The target is an importin N-terminal domain-containing protein from fabids.

Target sequence: MAAEKLRDLSQPIDVALLDATVAAFYGTGSKEERTAADQILRDLQNNPDMWLQVMHILQNTKNLNTKFFALQVLERVIKYRWNALPME

Starting nanobody, numbered sequentially like the target rather than by an antibody scheme: EVQLVESGGGLVQPGGSLRLSCAASGFTFSFAVTAWFRQAPGKEREGVSGIISDLGLSYYADSVKGRFTISSDNAKNTVYLQMNSLRPEDTAVYYCARGRLEDFLRGRFLDYAYWGKGTLVTVSS

Co-folded model of the target and the binder:
């Protein structure tokens, strides 16, 4: 499946493919199709390098669900950095 | 040149309110992080509240949560800190700082942020 390529973060993420994967997760397709999309998106969220892609995603998508996904990736890092500011 | 000017400080009784403003001038950048810090005499500077308007995200120190509200007016390039239910321990010089989200995410916010000169808030009977 072409969406498997999203897991390779050695290149800038293919935002059109990400948009399609997010749409499949929220779509009316089979349970299997939604579950496969969900697993890919969860794998991206769990990758410790994914936050490096978020600015690229935000600059290149018009899809609101994709923007929400990108913000979820950032939230953990932002909370960590906010809590660390007093220690700098 | 980017400049940040704080205003709105002053003397207020316990339980009172103040609204601080952080007005930015000069060139700006998208995905800015704006944060308020405070420093009381003899104490280390501490973070109070922060906002990333482009993402709709706001953050607060536990000591001010529920009492302080951060907001922005992008048309005026200004960030506000509404301080309610003020306590003597809120007495400090309040500084705003603004930097790039990229610097914040990399742990370099304090190294590259632009800083205001501060505004004094005194909470006393």
């Amino acid at each position: 499946m072409a969406a498997e390529k999203l897991r390779d973060l050695s290149q800038p993420i293919d935002v059109a493919l990400l948009d399609a994967t997010v749409a499949a997760f929220y779509g009316t397709g089979s349970k299997e199709e939604r579950t496969a999309a969900d697993q890919i998106l969860r794998d991206l969220q769990n990758n410790p390098d994914m936050w490096l892609q978020v600015m690229h995603i935000l600059q290149n998508t018009k899809n609101l669900n994709t923007k929400f996904f990108a913000l979820q990736v950032l939230e953990r890092v932002i909370k960590y950095r906010w809590n660390a500011l007093p220690m700098e | 040149e980017v400049q940040l000017v704080e205003s709105g400080g002053g003397l207020v009784q316990p339980g009172g309110s103040l609204r601080l403003s952080c007005a930015a001038s000069g060139f700006t950048f998208s995905f800015a992080v704006t944060a308020w810090f405070r420093q009381a005499p003899g104490k280390e500077r501490e973070g109070v509240s922060g906002i990333i308007s482009d993402l709709g995200l706001s953050y607060y120190a536990d000591s001010v949560k529920g009492r302080f509200t951060i907001s922005s007016d992008n048309a005026k390039n200004t960030v506000y800190l509404q301080m309610n239910s003020l306590r003597p321990e809120d007495t400090a010089v309040y500084y705003c700082a603004r930097g790039r989200l990229e610097d914040f995410l990399r742990g370099r916010f304090l190294d590259y942020a632009y800083w205001g000169k501060g505004t004094l808030v005194t909470v006393s009977s």

All structures and binding outcomes here are predictions from modeled interfaces, and none was measured.

## Candidate 1

E102W+F104I+G107S changed the binder's CDR3. F104 had rested against target I78, R81, W82 and L85, while E102 only grazed target M55, and G107 target R81 and E88. Against the starting design, predicted binding favored the start by a wide margin. No reliable pose emerged. Losing the broad aromatic ring was a plausible cause, though the other mutations could have contributed.

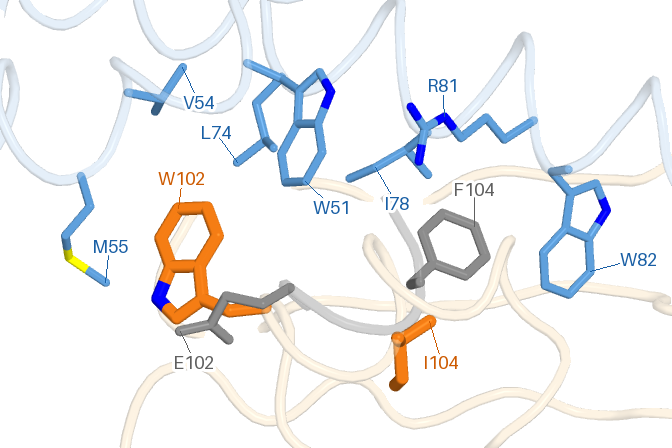
F104I and E102W near target W51, M55, I78 and W82, with old side chains gray, new ones orange and target residues blue. In every panel, a dashed line is a polar contact in that particular model; some don't hold up in repeat predictions, and the text doesn't count them.

## Candidate 2

I52F+L105Q replaced CDR2's I52, which lay against target I78, and CDR3's L105, which contacted target W51 and L74 and made a backbone hydrogen bond to R81. The binder was predicted to suffer a large loss in affinity and could not be placed with confidence. A polar amide probably suited that hydrophobic patch poorly, and the bulkier F52 may have added crowding.

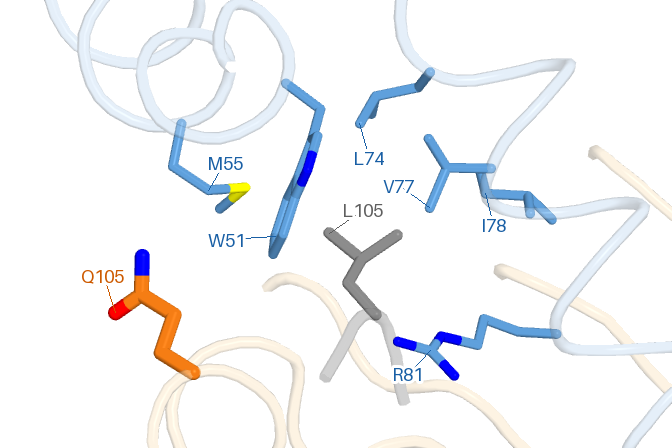
L105Q, laid onto the earlier pose, among target W51, L74, V77 and R81.

## Candidate 3

Y59I+D111K altered CDR2's Y59, which touched target I78, K79 and W82, and CDR3's D111, which had no lasting contact. The pair was a likely improvement and became the working design. I59 kept target K79 and W82, K111 made no stable contact, and binder L110 gained a backbone hydrogen bond to target E88. The smaller side chain may have fitted better, or the charge reversal may have settled CDR3 indirectly.

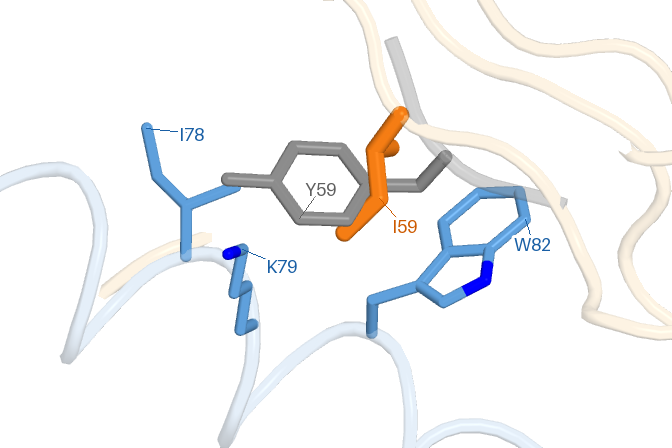
Y59I beside target I78, K79 and W82.

## Candidate 4

In F31Y+F104I+F109Y, CDR1's F31 had leaned on target M55, F104 had covered target I78, R81, W82 and L85, and F109 had brushed target L85 and E88. Carrying these mutations, the binder was severely impaired in predicted binding and had no dependable pose. F104I was shared with candidate 1, which strengthened the suspicion that the ring mattered, without clearing the added hydroxyls.

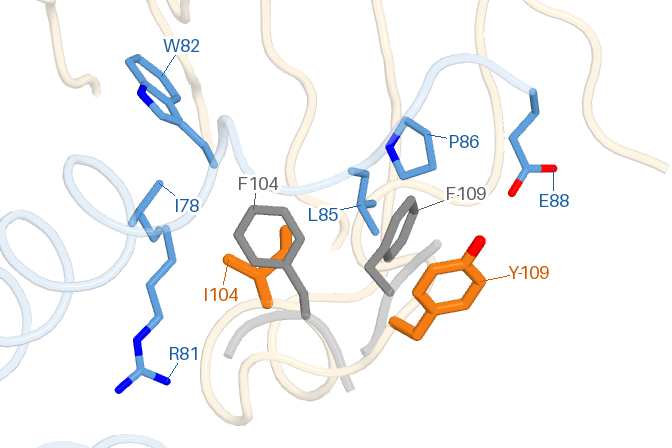
F104I and F109Y near target I78, W82, L85 and E88.

## Candidate 5

F31D+L55D+L101F removed binder side chains that met target M55 (F31 and L101) and target L58 (L55). The computed call was worse. Neither aspartate held a contact, and F101 lay on target I78 instead. Binder I59 lost target K79, and binder L105 lost target L74 and V77. Short, charged side chains were probably poor partners for methionine and leucine.

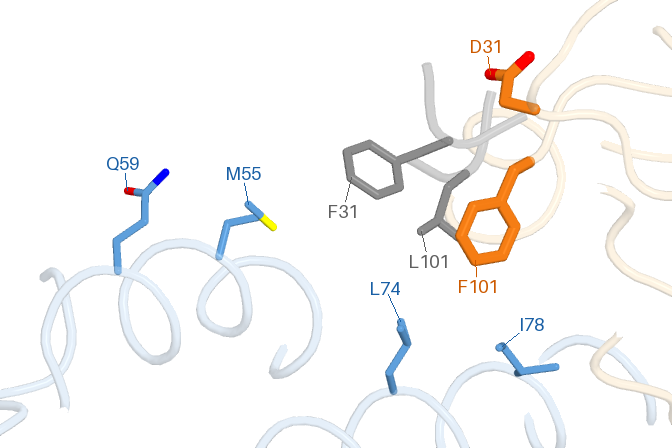
L101F and F31D with target M55, L74 and I78.

## Candidate 6

L105Y+R108K+L110V lay within CDR3. L105 had nestled against target W51, L74 and V77, R108 had skimmed target E88, and L110 had touched target L85 and E88, with a backbone hydrogen bond to E88. The working design had a large advantage in modeled binding.

Y105 kept leucine's contacts and K108 stayed marginal, but V110 traded target L85 for P86 and lost the hydrogen bond. Binder A35 and L57 picked up target W82 and L74, while I59 and R106 let go of target K79 and W51. The shorter valine may have anchored the loop less well.

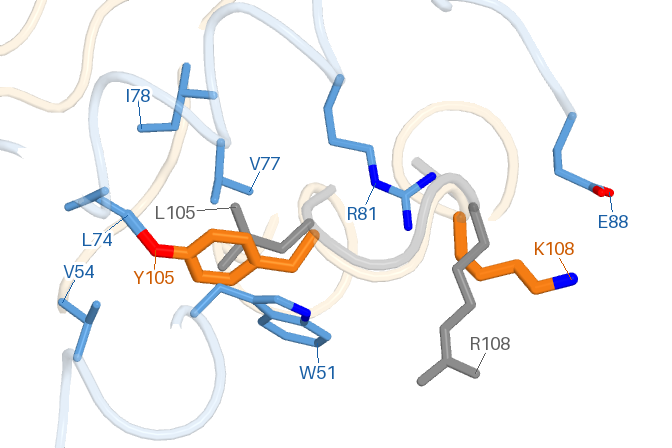
L105Y and R108K with target W51, L74, V77 and E88.

## Candidate 7

I59Y+E102R+R106G restored tyrosine where I59 met target K79 and W82, changed the uninvolved E102, and removed the R106 side chain from target W51. A steep drop in affinity was predicted, and no trustworthy pose was found. Tyrosine had been compatible with docking at the start, so suspicion fell more on the CDR3 mutations: glycine could have both uncovered the tryptophan and loosened the loop.

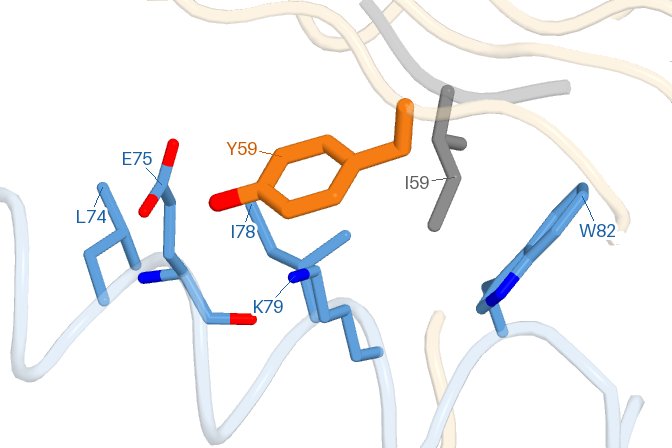
I59Y near target E75, I78, K79 and W82.

## Candidate 8

I52V+A113V shortened I52, which sat against target I78, and enlarged CDR3's A113, which had no regular partner. This was likely a wash, and the working design was retained. V52 only just reached target I78, V113 stayed uninvolved, and binder L110 stopped packing against target E88. Those contacts appeared to be dispensable.

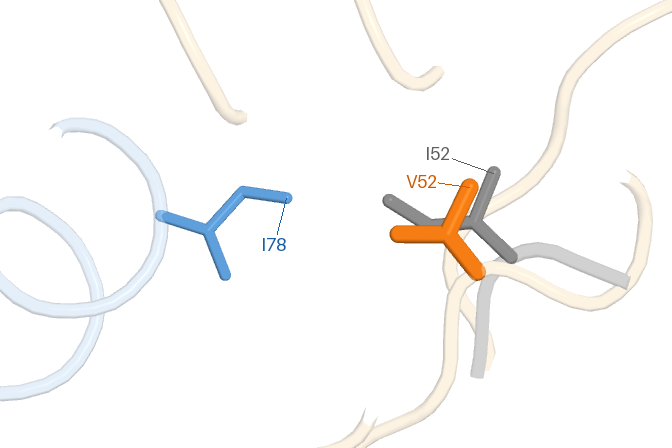
I52V next to target I78.

## Candidate 9

G50D+L110F changed CDR2's G50, in faint contact with target W82, and L110, which held target L85 and E88. With this pair, the binder was greatly impaired in computed binding.

It docked differently, with D50 against target I78 and W82, and F110 against target R81. Binder F37, L57 and I59 found new partners, but F104 lost target W82, and L105 lost target L74 and V77. A charge beside nonpolar residues, or the larger ring, may have displaced CDR3.

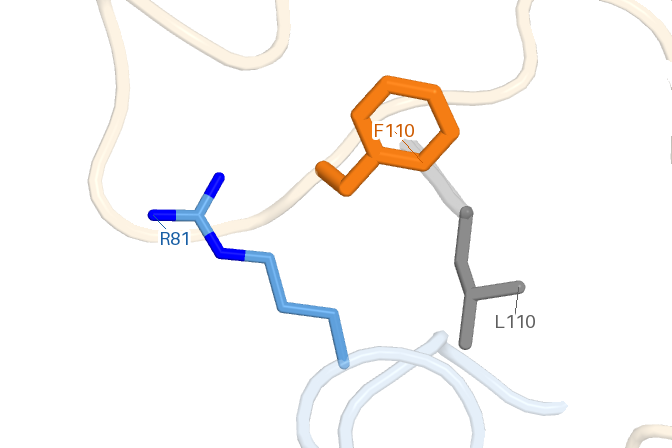
L110F near target R81, with the old binder laid onto the new pose.

## Candidate 10

L57D+F104T+L110I replaced CDR2's L57, which lightly touched target L71, L74 and I78, along with F104 on target I78, R81, W82 and L85, and L110 on target L85 and E88. The predicted call was far worse, with no credible pose. Threonine offered much less surface than phenylalanine, and aspartate brought charge to a hydrophobic area; either could have been responsible.

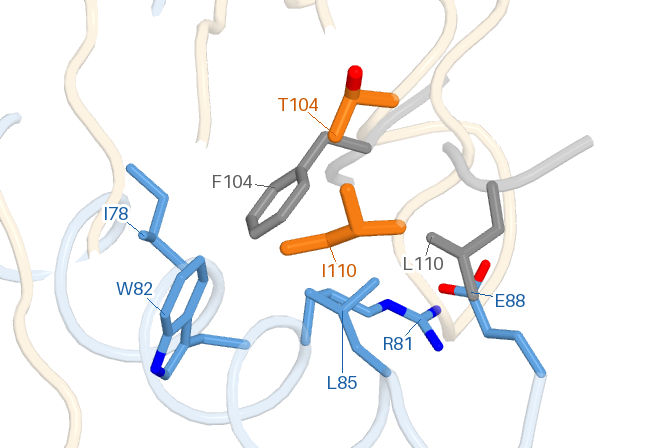
L110I and F104T, laid onto the earlier pose, near target I78, W82, L85 and E88.

## Candidate 11

F31L+V33M+Y112S changed F31, which contacted target M55, and two residues without persistent contacts, CDR1's V33 and CDR3's Y112. In predicted binding, the advantage went to the candidate, which became the working design.

L31 kept target M55, M33 reached target W82, and S112 made no steady contact. Binder E102 gained target W51, and L105 gained target I78. Methionine's long, flexible side chain may have filled a gap, though its effect was not isolated.

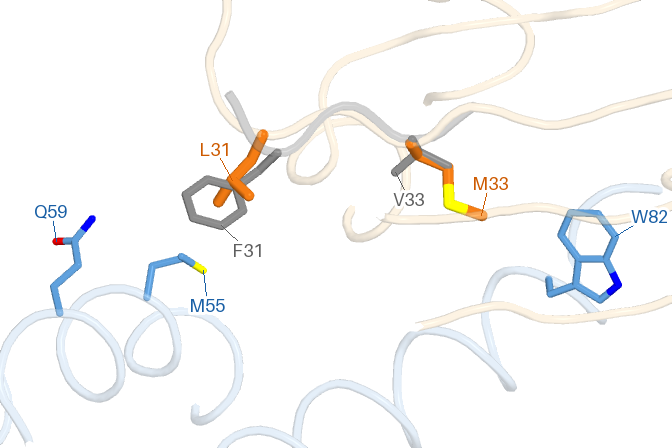
F31L and V33M with target M55, Q59 and W82.

## Candidate 12

F104L+L105E+R106I rewrote the middle of CDR3. F104 had touched target I78, R81 and W82, L105 target W51, L74, V77 and I78, and R106 target W51. The model predicted a large loss in affinity and gave no convincing pose. Removing the ring while placing a charge against the hydrophobic patch probably disrupted the center of the interface.

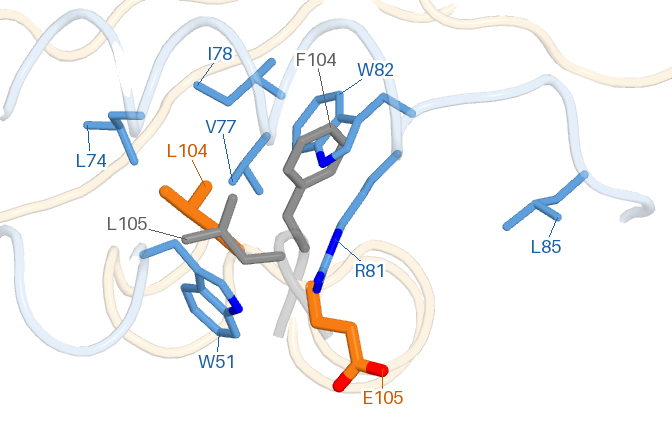
F104L and L105E among target W51, L74, I78 and W82.

## Candidate 13

L31E+L105E+R108K replaced L31 on target M55, L105 on target W51, L74, V77 and I78, and R108 at the fringe of target E88. This was a likely setback.

E31 still met target M55. E105 kept its patch except for I78 and made a backbone hydrogen bond to target R81, while K108 lost touch. Binder M33 and E102 left target W82 and W51. Glutamate could therefore occupy these sites, but probably paid for shedding water beside nonpolar side chains.

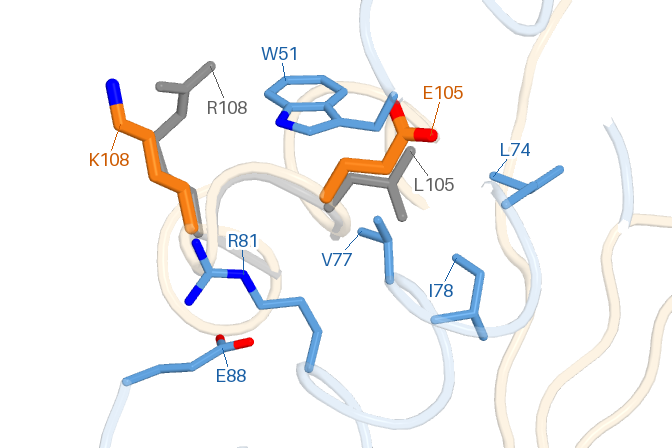
L105E and R108K with target W51, L74, R81 and E88.

## Candidate 14

L31F+I59Y+L110D reverted L31, on target M55, and I59, on target I78, K79 and W82, and replaced L110, on target L85 and E88. The resulting binder was heavily impaired in predicted binding.

F31 kept target M55, but Y59 lost target K79, and binder E102 lost target W51. D110 moved to target M87, hydrogen bonding to its backbone. Aspartate plausibly disfavored both the greasy L85 and the acidic E88, though the reversions may have shared the cost.

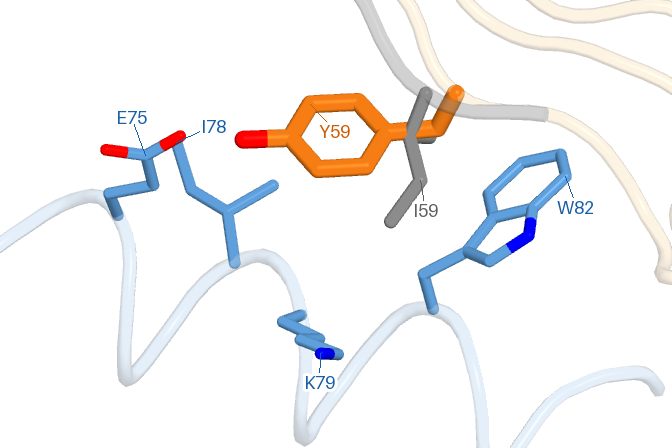
I59Y alongside target E75, I78, K79 and W82.

## Candidate 15

F109P+L110D changed neighbors whose backbones both hydrogen bonded to target E88; L110 also lay against target L85 and E88. The computed call was much worse, and the binder's placement was uncertain. L110D was shared with candidate 14, making it a suspect, but proline also constrains the backbone and cannot donate a hydrogen bond.

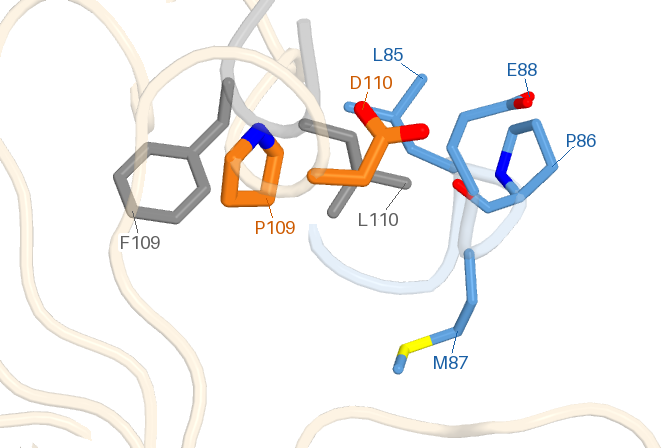
L110D and F109P by target L85, P86, M87 and E88.

## Candidate 16

L55K+I59W+R108E altered L55, loosely touching target L58, L71 and L74; I59, against target I78, K79 and W82; and R108, just reaching target E88. Modeled binding strongly favored the working design.

The binder shifted. K55 contacted target L58 and hydrogen bonded to its backbone, W59 lost target K79, and E108 had no partner. Binder L101 and L105 gained target M55, but M33, E102 and L105 lost target W82, W51 and I78, respectively. Tryptophan's bulk or repulsion between E108 and target E88 may have driven the move.

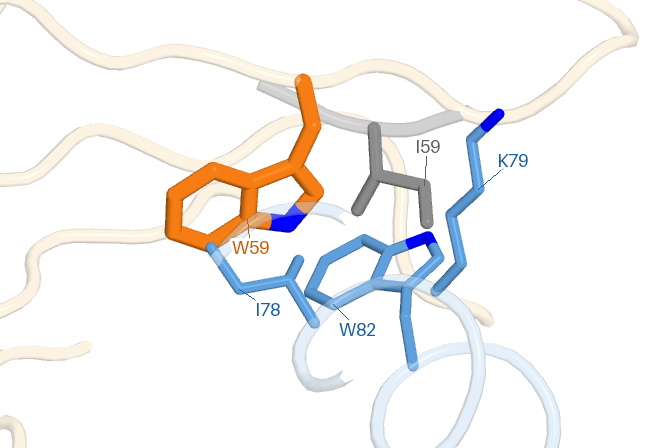
I59W beside target I78, K79 and W82.

## Candidate 17

I52V+F109P+A113V combined changes at I52, which grazed target I78, F109, whose backbone bonded to target E88, and the noncontacting A113. The binder was predicted to gain affinity and became the working design.

In an altered pose, P109 lay against target L85 and P86, and neither valine held a contact. Binder M33 moved from target W82 to I78, F37 moved from target L85 to W82, and F104 left target I78. Framework R45 gained a hydrogen bond to the backbone of target L85. Because the valines had been neutral in candidate 8, on an earlier background, proline was the likeliest contributor, perhaps by shaping the loop. This also pointed to L110D, alone or with proline, as the trouble in candidate 15.

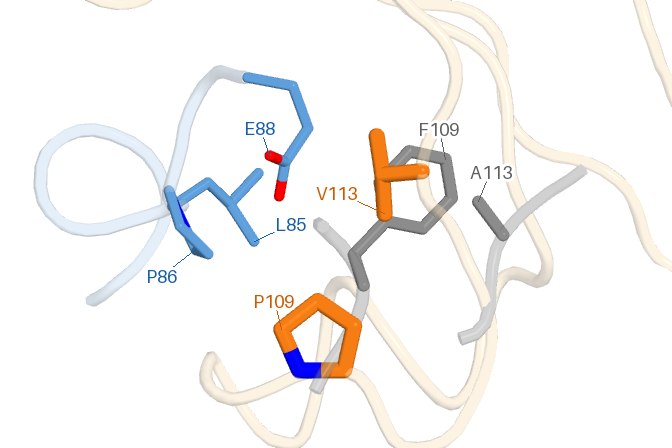
F109P and A113V near target L85, P86 and E88.

## Candidate 18

L57R+L105F+G107H replaced L57 on target L71 and L74, L105 on target W51, L74, V77 and I78, and G107, which skirted target R81, A84, L85 and P86. It was likely a major setback, with no reliable pose. Arginine put charge against leucines, while phenylalanine and histidine may have crowded CDR3.

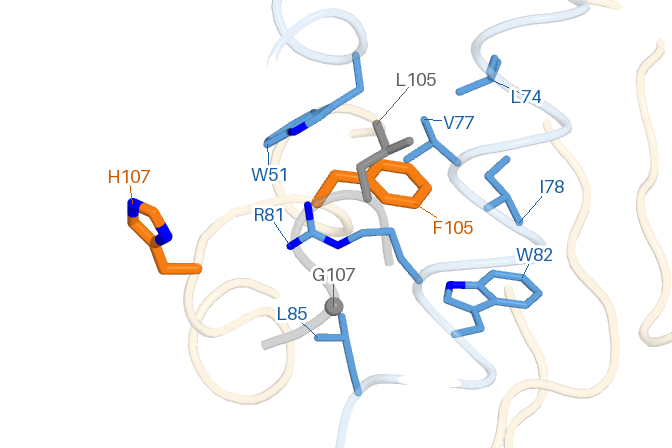
L105F and G107H among target W51, L74, R81 and L85.

## What the target wants

Candidate 17 was the best overall, with a confidently modeled interface and far better predicted binding than the start. It carried F31L+V33M+I52V+Y59I+F109P+D111K+Y112S+A113V.

Final sequence: EVQLVESGGGLVQPGGSLRLSCAASGFTFSLAMTAWFRQAPGKEREGVSGIVSDLGLSIYADSVKGRFTISSDNAKNTVYLQMNSLRPEDTAVYYCARGRLEDFLRGRPLKSVYWGKGTLVTVSS

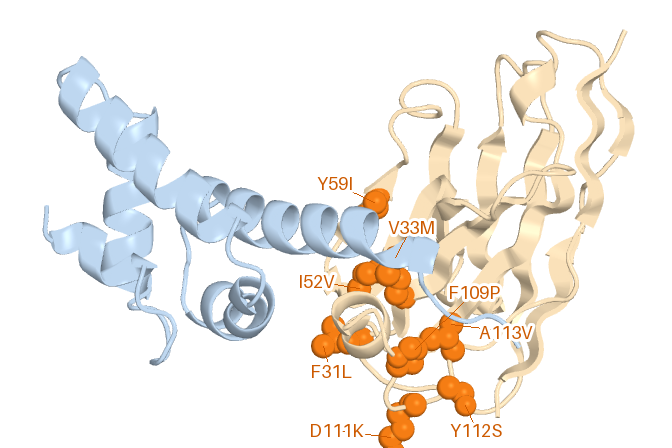
The whole final complex, with the target pale blue, the binder pale orange and side chains that differ from the start as orange spheres.

The predictions favored nonpolar coverage of the target's helices. Binder L105 sat against target W51, L74, V77 and I78, with a backbone hydrogen bond to R81, and E102 and R106 flanked target W51. Binder L31 met target M55, L55 and L57 covered target L58, L71 and L74, and M33 reached target I78. At binder position 59, compact isoleucine was preferred to aromatics, spanning target E75, I78, K79 and W82.

The target's terminal loop was engaged by binder F104 and P109 and by the framework, where R45 and W115 hydrogen bonded to the backbone of target L85 and P86. Elsewhere in the framework, F37 lay on target W82 and D62 formed a salt bridge with target K79.

The predictions favored keeping binder F104, L105 and L110, since every candidate replacing one fared worse, although L110 was not among the final design's main contacts. They disfavored charge at binder positions 31, 55, 57 and 105, and added bulk at 105 and 107. Every candidate combined mutations, so these preferences remain inferences.